# Shaping a minibinder against type III pantothenate kinase

Let's begin with the surface our binder covers. It lies on a type III pantothenate kinase from Sutterellaceae and consists of two helical stretches and the loops leading into them. Methionine, valine and isoleucine side chains make part of it greasy, while polar and charged groups lie alongside. Every structure and binding outcome here comes from computation, and none from measurement.

Here is the target: MQALKRTYLIDIGNSALKWAEATTPQNTGVITYGDMVMLAEQVRDFYRHQRPELIYACTVAHSVIASTVQQVCERTRIELLGSQREFNGAFHVVNHYDDYTKLGPDRWYAALGAVSKHPDENLLIVQMGTALTADSIICRGEGEYEYLGGRIAPGPTMMFKSLQQGTARLHVPSGTYQTFPQNSSDGISTGITDCVRGFISGGLEAMGNEAKPKLVITGGAAHYYEKAFRQYFPDYLIEDNLVITGLSLRIRSENEE

And here is our starting minibinder, 63 residues long: KFEGLTPEEKIELIKEFNANGPTLDQIKDAFELVQQVAEQGVDTEEYRRKTVEAVKDYLEATD

The predicted pose of the binder on its target:
Amino acid sequence: MQALKRTYLIDIGNSALKWAEATTPQNTGVITYGDMVMLAEQVRDFYRHQRPELIYACTVAHSVIASTVQQVCERTRIELLGSQREFNGAFHVVNHYDDYTKLGPDRWYAALGAVSKHPDENLLIVQMGTALTADSIICRGEGEYEYLGGRIAPGPTMMFKSLQQGTARLHVPSGTYQTFPQNSSDGISTGITDCVRGFISGGLEAMGNEAKPKLVITGGAAHYYEKAFRQYFPDYLIEDNLVITGLSLRIRSENEE
Amino acid sequence: KFEGLTPEEKIELIKEFNANGPTLDQIKDAFELVQQVAEQGVDTEEYRRKTVEAVKDYLEATD
């Protein structure tokens, strides 16, 4: 009875779910879903194969998605974790968001994960998911950090879809980045890449050159922009599973007390 | 797709689609309606729950 439970950490998004086993983080997966049936089918396969007893999850997804995951995992205890006013554990982070309960928990836990992986650094954490977010962490020394706030914009896929919905002439496939794009597909891809770059540049500039922030990029679209990012941000870092890492840090901090 | 319907009409379609042995397309439509009705402020938890059970039954039957 005191043997390790099958405990899982899950980040539930609007279009994808990431999971990892808490004690064996190499046991991990991604579920991408185009509709609710795909979601239910994929979560059922996870439930049958991994046999979770306890799930710690954070979610920014529509409530129907989160509730469906709970119902499919019908015998599993599920604990939903929100953003915190502060984190106390291996380090200390103060959350300066006006109402900390309104900060998306994916942004909070990604920030904790980023601090853990890149200690003693000022950080700009960019998540490239459904939304594009950039969150600022300042290191005050001796394990003390402050989450200062962050930016939100539509993610690349949302930008692309908005053009298709807004004009009939832009029902075109995704293109490639070009110095001088000469068709709609390349024009859209180039313009969206430029918007993403400008969003990141704005976040870095707000932190100031003297802060020397490390740029940490994560999310489903990050790999698509690697070439452009290396050109403009040669020292940027790509991290996977920052939210999962942050959830693990929180669970460990609560077990130490 | 369901754009001219009142929340009440959408709820009736959800109930109809979740009735005995729905097709996969009816299950997908039921989820869409649940989301639309929820966005209009109606408590949809019972309807969502029944729709997920329909998915589980459908998947079990096709295993």
């Amino acid at each position: 009875m005191q043997a390790l439970k099958r405990t899982y950490l899950i980040d539930i998004g609007n279009s994808a779910l990431k999971w990892a086993e808490a004690t064996t983080p190499q046991n991990t997966g991604v579920i991408t879903y185009g509709d609710m049936v795909m979601l239910a089918e994929q979560v059922r396969d996870f439930y049958r194969h991994q046999r979770p007893e306890l799930i710690y999850a954070c979610t920014v997804a529509h409530s129907v998605i989160a509730s469906t995951v709970q119902q499919v995992c019908e015998r599993t205890r599920i604990e939903l974790l929100g953003s915190q006013r502060e984190f106390n554990g291996a380090f200390h982070v103060v959350n300066h968001y006006d109402d900390y309960t309104k900060l998306g928990p994916d942004r909070w836990y990604a920030a904790l994960g980023a601090v853990s992986k890149h200690p003693d650094e000022n950080l700009l954490i960019v998540q490239m998911g459904t939304a594009l977010t950039a969150d600022s962490i300042i290191c005050r020394g001796e394990g003390e950090y402050e989450y200062l706030g962050g930016r939100i914009a539509p993610g690349p896929t949302m930008m692309f879809k908005s053009l298709q919905q807004g004009t009939a002439r832009l029902h075109v496939p995704s293109g490639t980045y070009q110095t001088f794009p000469q068709n709609s597909s390349d024009g859209i891809s180039t313009g969206i890449t430029d918007c993403v770059r400008g969003f990141i540049s704005g976040g870095l500039e707000a932190m100031g050159n003297e802060a020397k922030p490390k740029l940490v990029i994560t999310g489903g679209a990050a790999h698509y922009y690697e070439k452009a990012f290396r050109q403009y941000f040669p020292d940027y870092l790509i991290e996977d599973n920052l939210v999962i890492t942050g959830l693990s840090l929180r669970i460990r901090s609560e077990n130490e007390e | 797709k369901f754009e001219g319907l009142t929340p009440e009409e959408k709820i009736e379609l959800i109930k109809e689609f979740n009735a005995n042995g729905p097709t996969l397309d009816q299950i997908k439509d039921a989820f869409e309606l649940v989301q639309q009705v929820a966005e209009q402020g109606v408590d949809t938890e019972e309807y969502r729950r029944k729709t997920v059970e329909a998915v589980k039954d459908y998947l079990e039957a096709t295993d």

The binder presents its second and third helices. From helix 2, Leu24, Lys28 and Phe31 gather around target Val37. From helix 3, Arg48, Arg49, Val52 and Glu53 meet target Gln71. A script picks the changes, and we compare each mutant with the best design so far, which I'll call the reference.

## 1. Arg49→Lys + Glu53→Leu

Against the reference, Arg49→Lys + Glu53→Leu computes as negative for binding. Both original helix 3 residues hydrogen-bond to target Gln71, Arg49 through a backbone interaction. Leucine's side chain cannot replace the glutamate's bond, which may matter, but the mutant has no reliable docked structure to inspect. We keep the starting design.

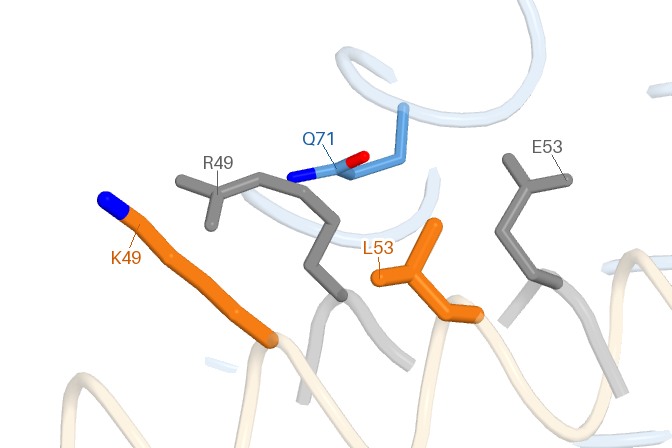
Arg49→Lys + Glu53→Leu beside target Gln71, with old side chains in gray, new ones in orange and the target in blue. Dashes in these pictures mark polar contacts in a single prediction; a bond that most other predictions lack is treated as absent in the text.

## 2. Phe31→Arg + Arg48→Ser

With Phe31→Arg + Arg48→Ser, the predicted grip loosens. Binder Phe31 covers target Met36 and Val37, while binder Arg48 lies along target Val64 and Ser67 and hydrogen-bonds to Gln71. The mutant's placement is uncertain. Putting a charge against a greasy patch could be costly, and so could shortening the arginine.

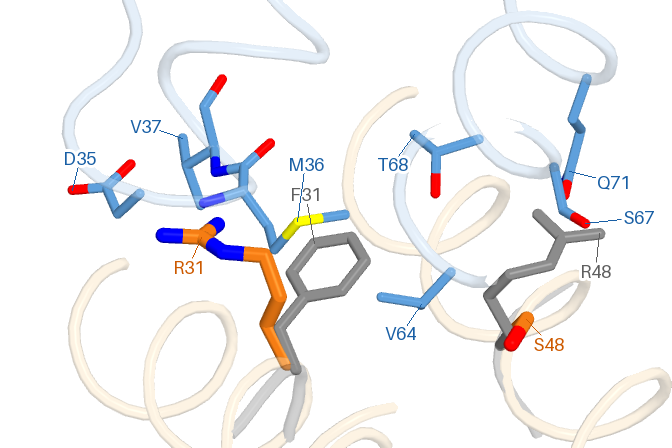
Phe31→Arg + Arg48→Ser on the reference pose, near target Met36, Val37, Val64 and Gln71.

## 3. Gln35→His + Glu39→Ser

The Gln35→His + Glu39→Ser mutant is expected to bind about as well as the reference. On helix 2, Gln35 grazes target His62 and Val64, and Glu39 grazes His62. The new histidine rests against target His62, while the serine makes no lasting contact. Perhaps a small gain offsets a small loss. We keep neither change.

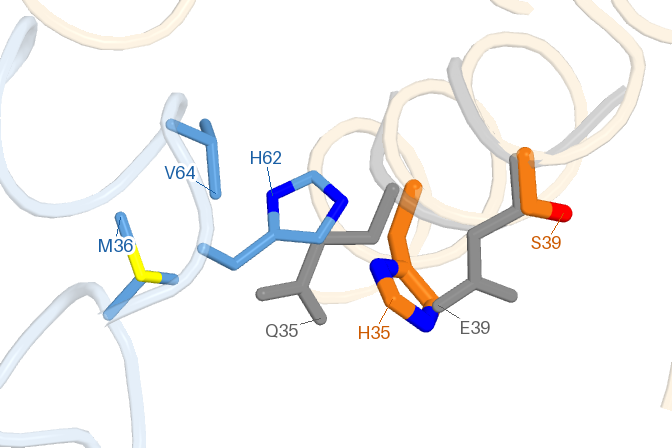
Gln35→His + Glu39→Ser beside target Met36, His62 and Val64.

## 4. Tyr47→Trp + Lys50→Gln

The predicted consequence of Tyr47→Trp + Lys50→Gln is weakened binding. Neither original residue, both on helix 3, steadily touches the target, yet the mutant cannot be placed with confidence. The contacts don't explain this one.

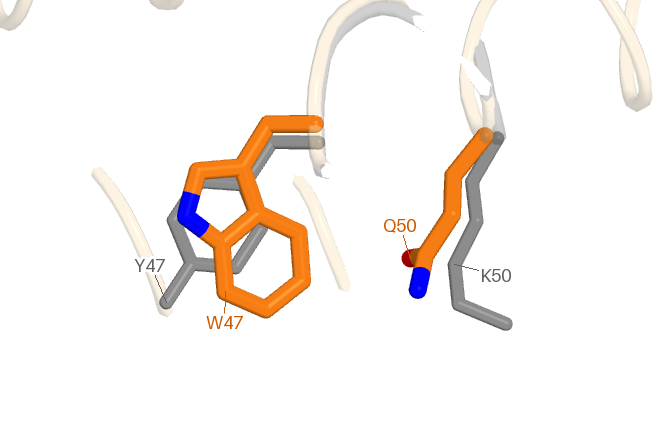
Tyr47→Trp + Lys50→Gln on the reference pose, with no target residue close enough to draw.

## 5. Lys28→Gln + Leu59→Ala

For Lys28→Gln + Leu59→Ala, the computed effect on binding is negative. Binder Lys28 forms a salt bridge with target Asp35 and leans on Val37. Leu59, late in helix 3, lies against target Glu41 and Arg44. No dependable complex emerges, and the cause could be the missing charge, the missing bulk or both.

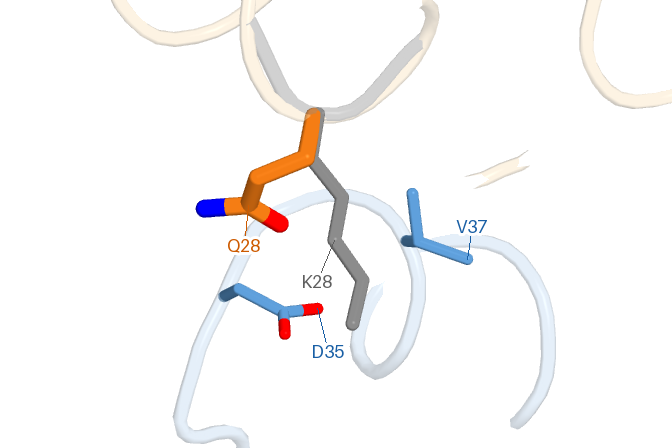
Lys28→Gln on the reference pose, near target Asp35 and Val37.

## 6. Leu24→Phe

The modelled grip of the Leu24→Phe mutant loosens. Binder Leu24 sits against target Val37, and with phenylalanine there the docking becomes uncertain. Both side chains are hydrophobic, so I infer that size or shape matters: a flat ring may not fit where a branched chain does.

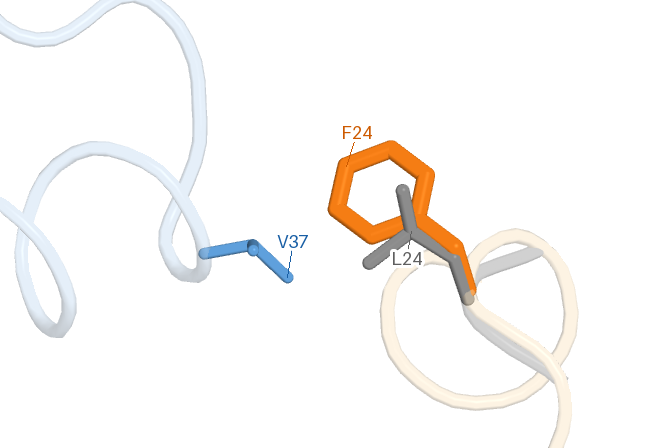
Leu24→Phe on the reference pose, next to target Val37.

## 7. Phe31→Tyr + Gln35→Thr

The Phe31→Tyr + Gln35→Thr mutant is predicted to bind less avidly than the reference. Tyrosine adds a hydroxyl to the ring that covers target Met36 and Val37. Threonine shortens a side chain that only just reaches target His62 and Val64, and it generally suits helices less well. Either could hurt, but we have no trustworthy pose to consult.

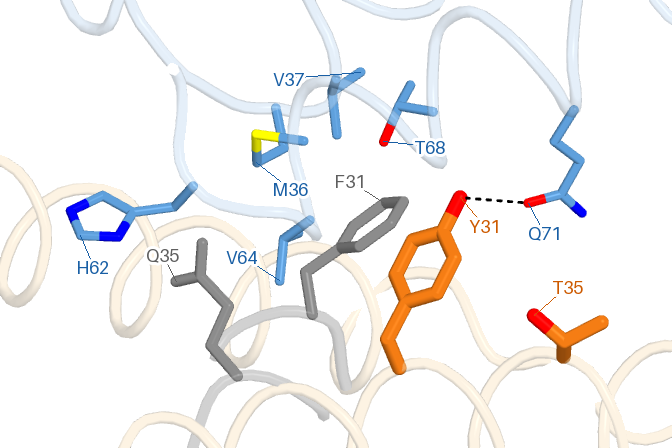
Phe31→Tyr + Gln35→Thr near target Met36, Val37, His62 and Val64.

## 8. Val37→Leu

The expected consequence of Val37→Leu is preserved binding. This is the binder's own Val37, on helix 2. Neither valine nor leucine holds a contact with the target, which fits the level result. The starting design remains our reference.

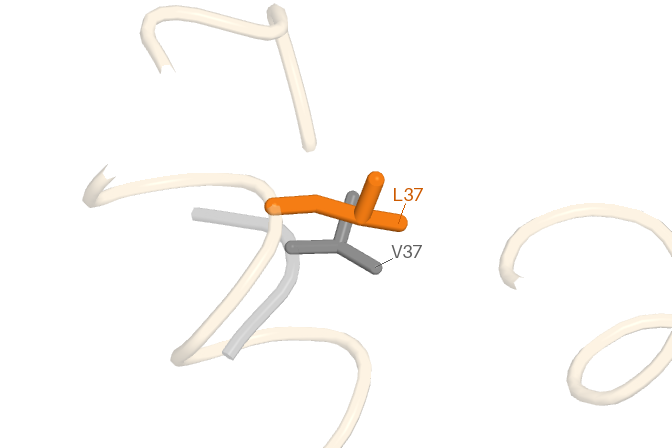
Binder Val37→Leu, with no target residue near enough to show.

## 9. Leu59→His + Asp63→Trp

Leu59→His + Asp63→Trp comes out negative for computed binding. Binder Leu59 rests on target Glu41 and Arg44, and the terminal Asp63 forms salt bridges with target Arg44 and Arg48. The mutant finds no convincing position. It gives up both an aliphatic side chain and an acidic one, and we can't separate their effects.

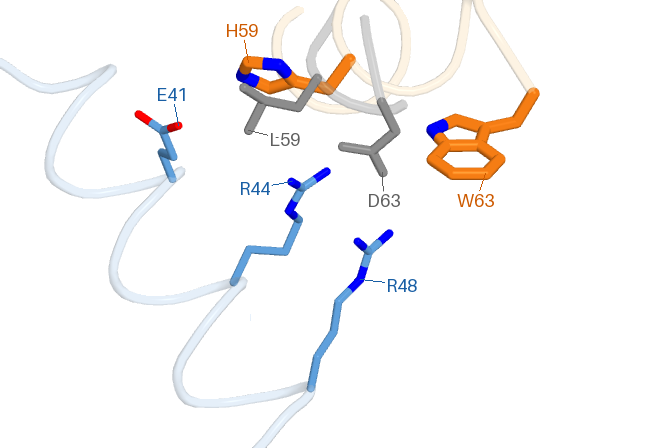
Leu59→His + Asp63→Trp on the reference pose, near target Glu41, Arg44 and Arg48.

## 10. Val34→Phe + Glu39→Asp

With Val34→Phe + Glu39→Asp, the predicted hold on the target slackens. Binder Val34 has no stable target contact, and Glu39 only brushes target His62, so there is little to lose directly. The larger ring might crowd the interface, but without a credible docking that is a guess.

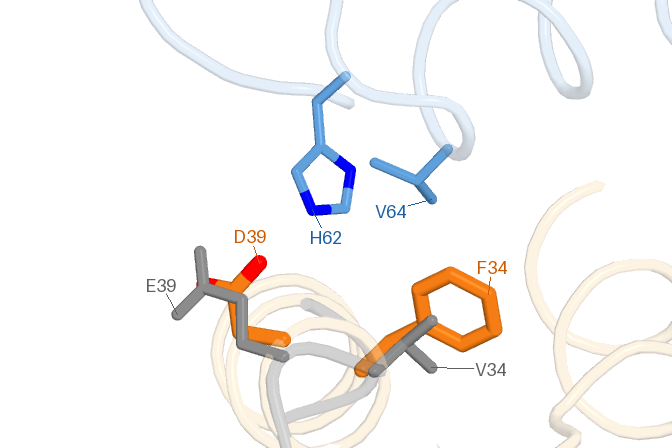
Val34→Phe + Glu39→Asp on the reference pose, near target His62 and Val64.

## 11. Val55→Ala

The Val55→Ala mutant is expected to bind less avidly than the reference. Val55, on helix 3, nestles against target Ala40. Alanine has two fewer methyl groups, and the mutant's position is left unresolved. This version of the interface may depend on that small piece of packing.

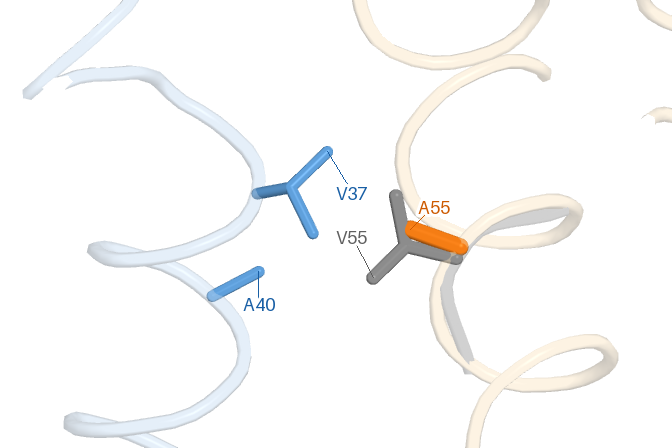
Val55→Ala on the reference pose, beside target Val37 and Ala40.

## 12. Lys28→Leu + Val34→Trp

The modelled consequence of Lys28→Leu + Val34→Trp is weaker binding. Leucine cannot keep the lysine's salt bridge to target Asp35, and tryptophan adds considerable bulk where valine has no steady partner. No reliable pose results. Both mutants lacking Lys28 fare worse, suggesting that its charge helps, though each carries a second change.

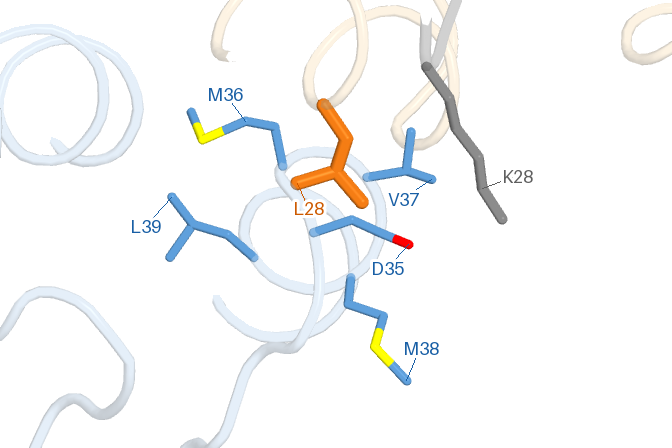
Lys28→Leu on the reference pose, along target Asp35 through Leu39.

## 13. Gln35→Met + Lys56→Leu

Against the reference, Gln35→Met + Lys56→Leu computes as strongly positive for binding. Where binder Gln35 only skims the surface, methionine settles against target Met36, His62 and Val64. A flexible, nonpolar chain plausibly suits this largely greasy spot. On helix 3, position 56 trades a salt bridge with target Glu74 for packing against target Arg44.

Other contacts shift too. Binder Val34 now meets target Val64, binder Glu60 pairs with target Arg44, and binder Glu53 loses its hydrogen bond to target Gln71. We can't divide the credit between the changes, and both go into the new reference.

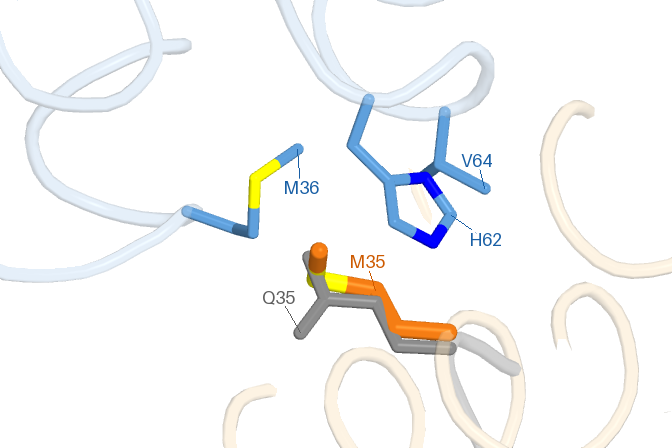
Gln35→Met beside target Met36, His62 and Val64.

## 14. Ile27→Val + Ala38→Gln

With Ile27→Val + Ala38→Gln, the predicted grip loosens sharply. The original helix 2 residues make only glancing contacts, whereas Val27 presses on target Val37 and Gln38 hydrogen-bonds to target Ser63. Binder Lys28, Phe31 and Arg48 also gain packing. However, binder Arg48 loses its hydrogen bond to target Gln71, and Leu56 leaves target Arg44. The gains may come at the price of seating helix 3 less well. We drop both changes.

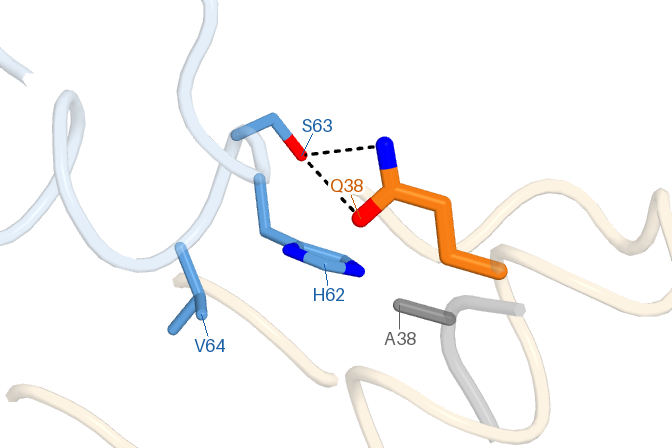
Ala38→Gln beside target His62, Ser63 and Val64.

## 15. Glu39→Asp

The Glu39→Asp mutant is predicted to bind more avidly than the reference. Binder Glu39 by now lies against target His62, and aspartate turns that contact into a hydrogen bond. The charge is the same, so the shorter chain probably positions its carboxylate better. Remember that this change fares worse in mutant 10, where it comes with Val34→Phe and a different reference. This time we carry it forward.

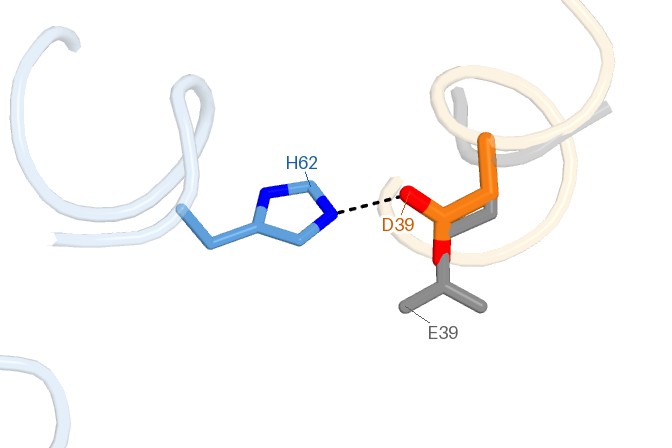
Glu39→Asp next to target His62.

## 16. Thr44→Val + Val55→Ala

The computed consequence of Thr44→Val + Val55→Ala is strengthened binding. Position 44, in a binder loop, grazes target Val64 before and after. Binder Val55 sits against target Val37 and Ala40, while alanine only brushes Val37. Elsewhere, binder Ile27 and Lys28 gain packing on target Val37 and Asp35 respectively, as Leu59 leaves target Arg44 and Asp63 loses its salt bridge to target Arg48.

A smaller residue at 55 may let helix 2 settle closer. But Val55→Ala alone sets the starting design back, so this result presumably depends on Val44 or on the changes already adopted. The pair joins the reference.

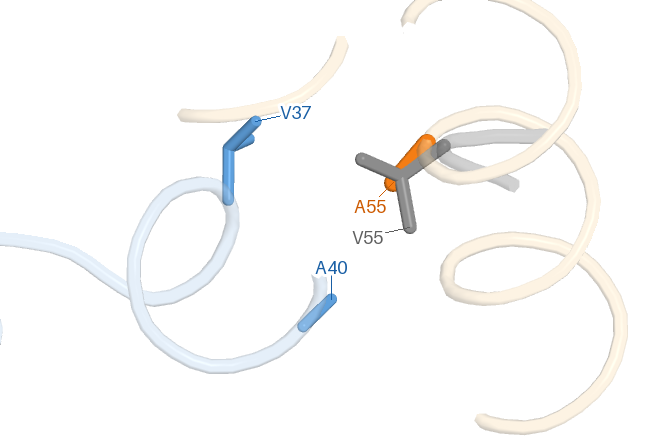
Val55→Ala beside target Val37 and Ala40.

## 17. Met35→His + Glu53→Ser

For Met35→His + Glu53→Ser, the computed effect on binding is strongly negative. Binder Met35 now reaches target Met36, His62, Val64 and Ile65. Histidine keeps only Val64, and binder Val34 loses its own contact there. Ser53 hydrogen-bonds to target Gln71, which the glutamate hardly reaches.

I suspect the lost packing, although the changes aren't separated. That would fit mutant 3: histidine may stand in for a loosely engaged glutamine, yet fall well short of methionine. The reference stays.

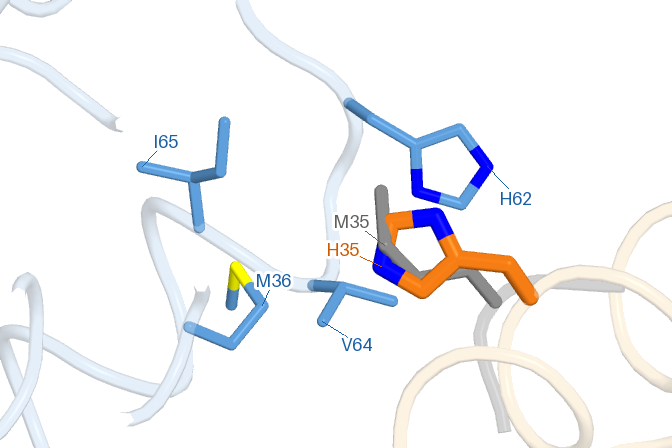
Met35→His among target Met36, His62, Val64 and Ile65.

## 18. Asp39→Leu

The modelled grip of the Asp39→Leu mutant loosens greatly. Leucine cannot make the aspartate's hydrogen bond to target His62, and the binder no longer docks convincingly. Serine is tolerated here in mutant 3, but it is small and polar, and that earlier reference has no such bond to lose. Leucine probably both removes the bond and puts greasy bulk in a polar setting. We keep aspartate.

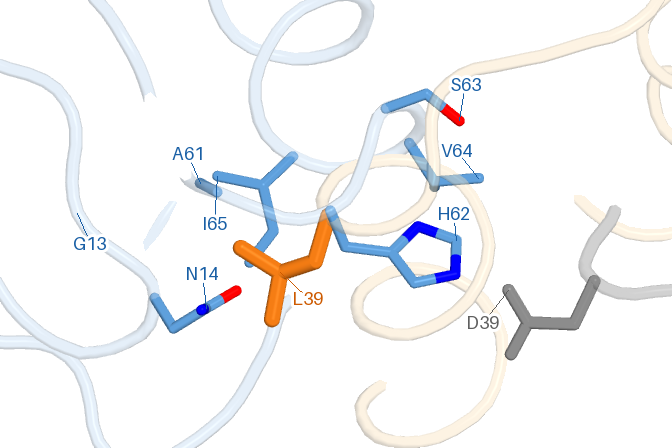
Asp39→Leu on the reference pose, near target Gly13, Asn14 and Ala61 through Ile65.

## What this target wants from a binder

Our best design is mutant 16, predicted to bind far better than the start, with a confidently modelled interface. It carries Gln35→Met + Glu39→Asp + Thr44→Val + Val55→Ala + Lys56→Leu.

Here is its sequence: KFEGLTPEEKIELIKEFNANGPTLDQIKDAFELVMQVADQGVDVEEYRRKTVEAALDYLEATD

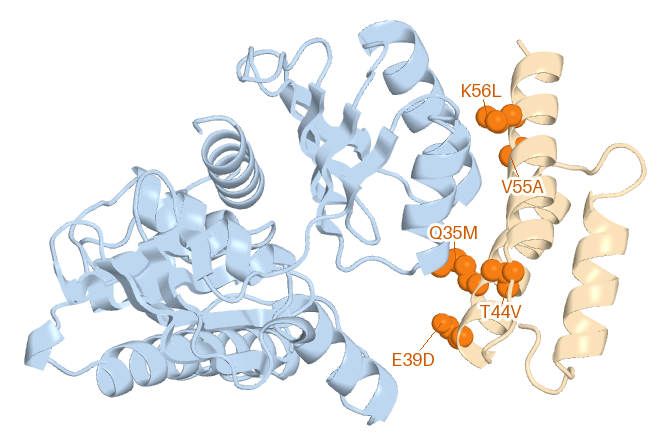
The whole final complex, with the target pale blue, the binder pale orange and side chains that differ from the start as orange spheres.

On helix 2, the predictions favor a nonpolar face with a charged residue toward each end. Binder Leu24, Ile27 and Phe31 cover target Val37, Val34 meets target Val64, and a flexible Met35 spans target Met36, His62, Val64 and Ile65. Flanking that methionine, a positive Lys28 pairs with target Asp35, and a short, acidic Asp39 hydrogen-bonds to target His62.

On helix 3, they favor keeping binder Arg48, Arg49 and Val52 around target Gln71. Farther along, leucines at 56 and 59 lie against target Arg44 and Glu41 respectively, and an acidic Glu60 pairs with target Arg44 and Arg48.

The clearest things to avoid are phenylalanine at binder position 24 and leucine at 39. Paired changes also caution against large aromatics at 34, added polarity at 31, and giving up Lys28 or Met35. Finally, position 55 depends on its surroundings: the predictions favor alanine there only in the company of the other retained changes.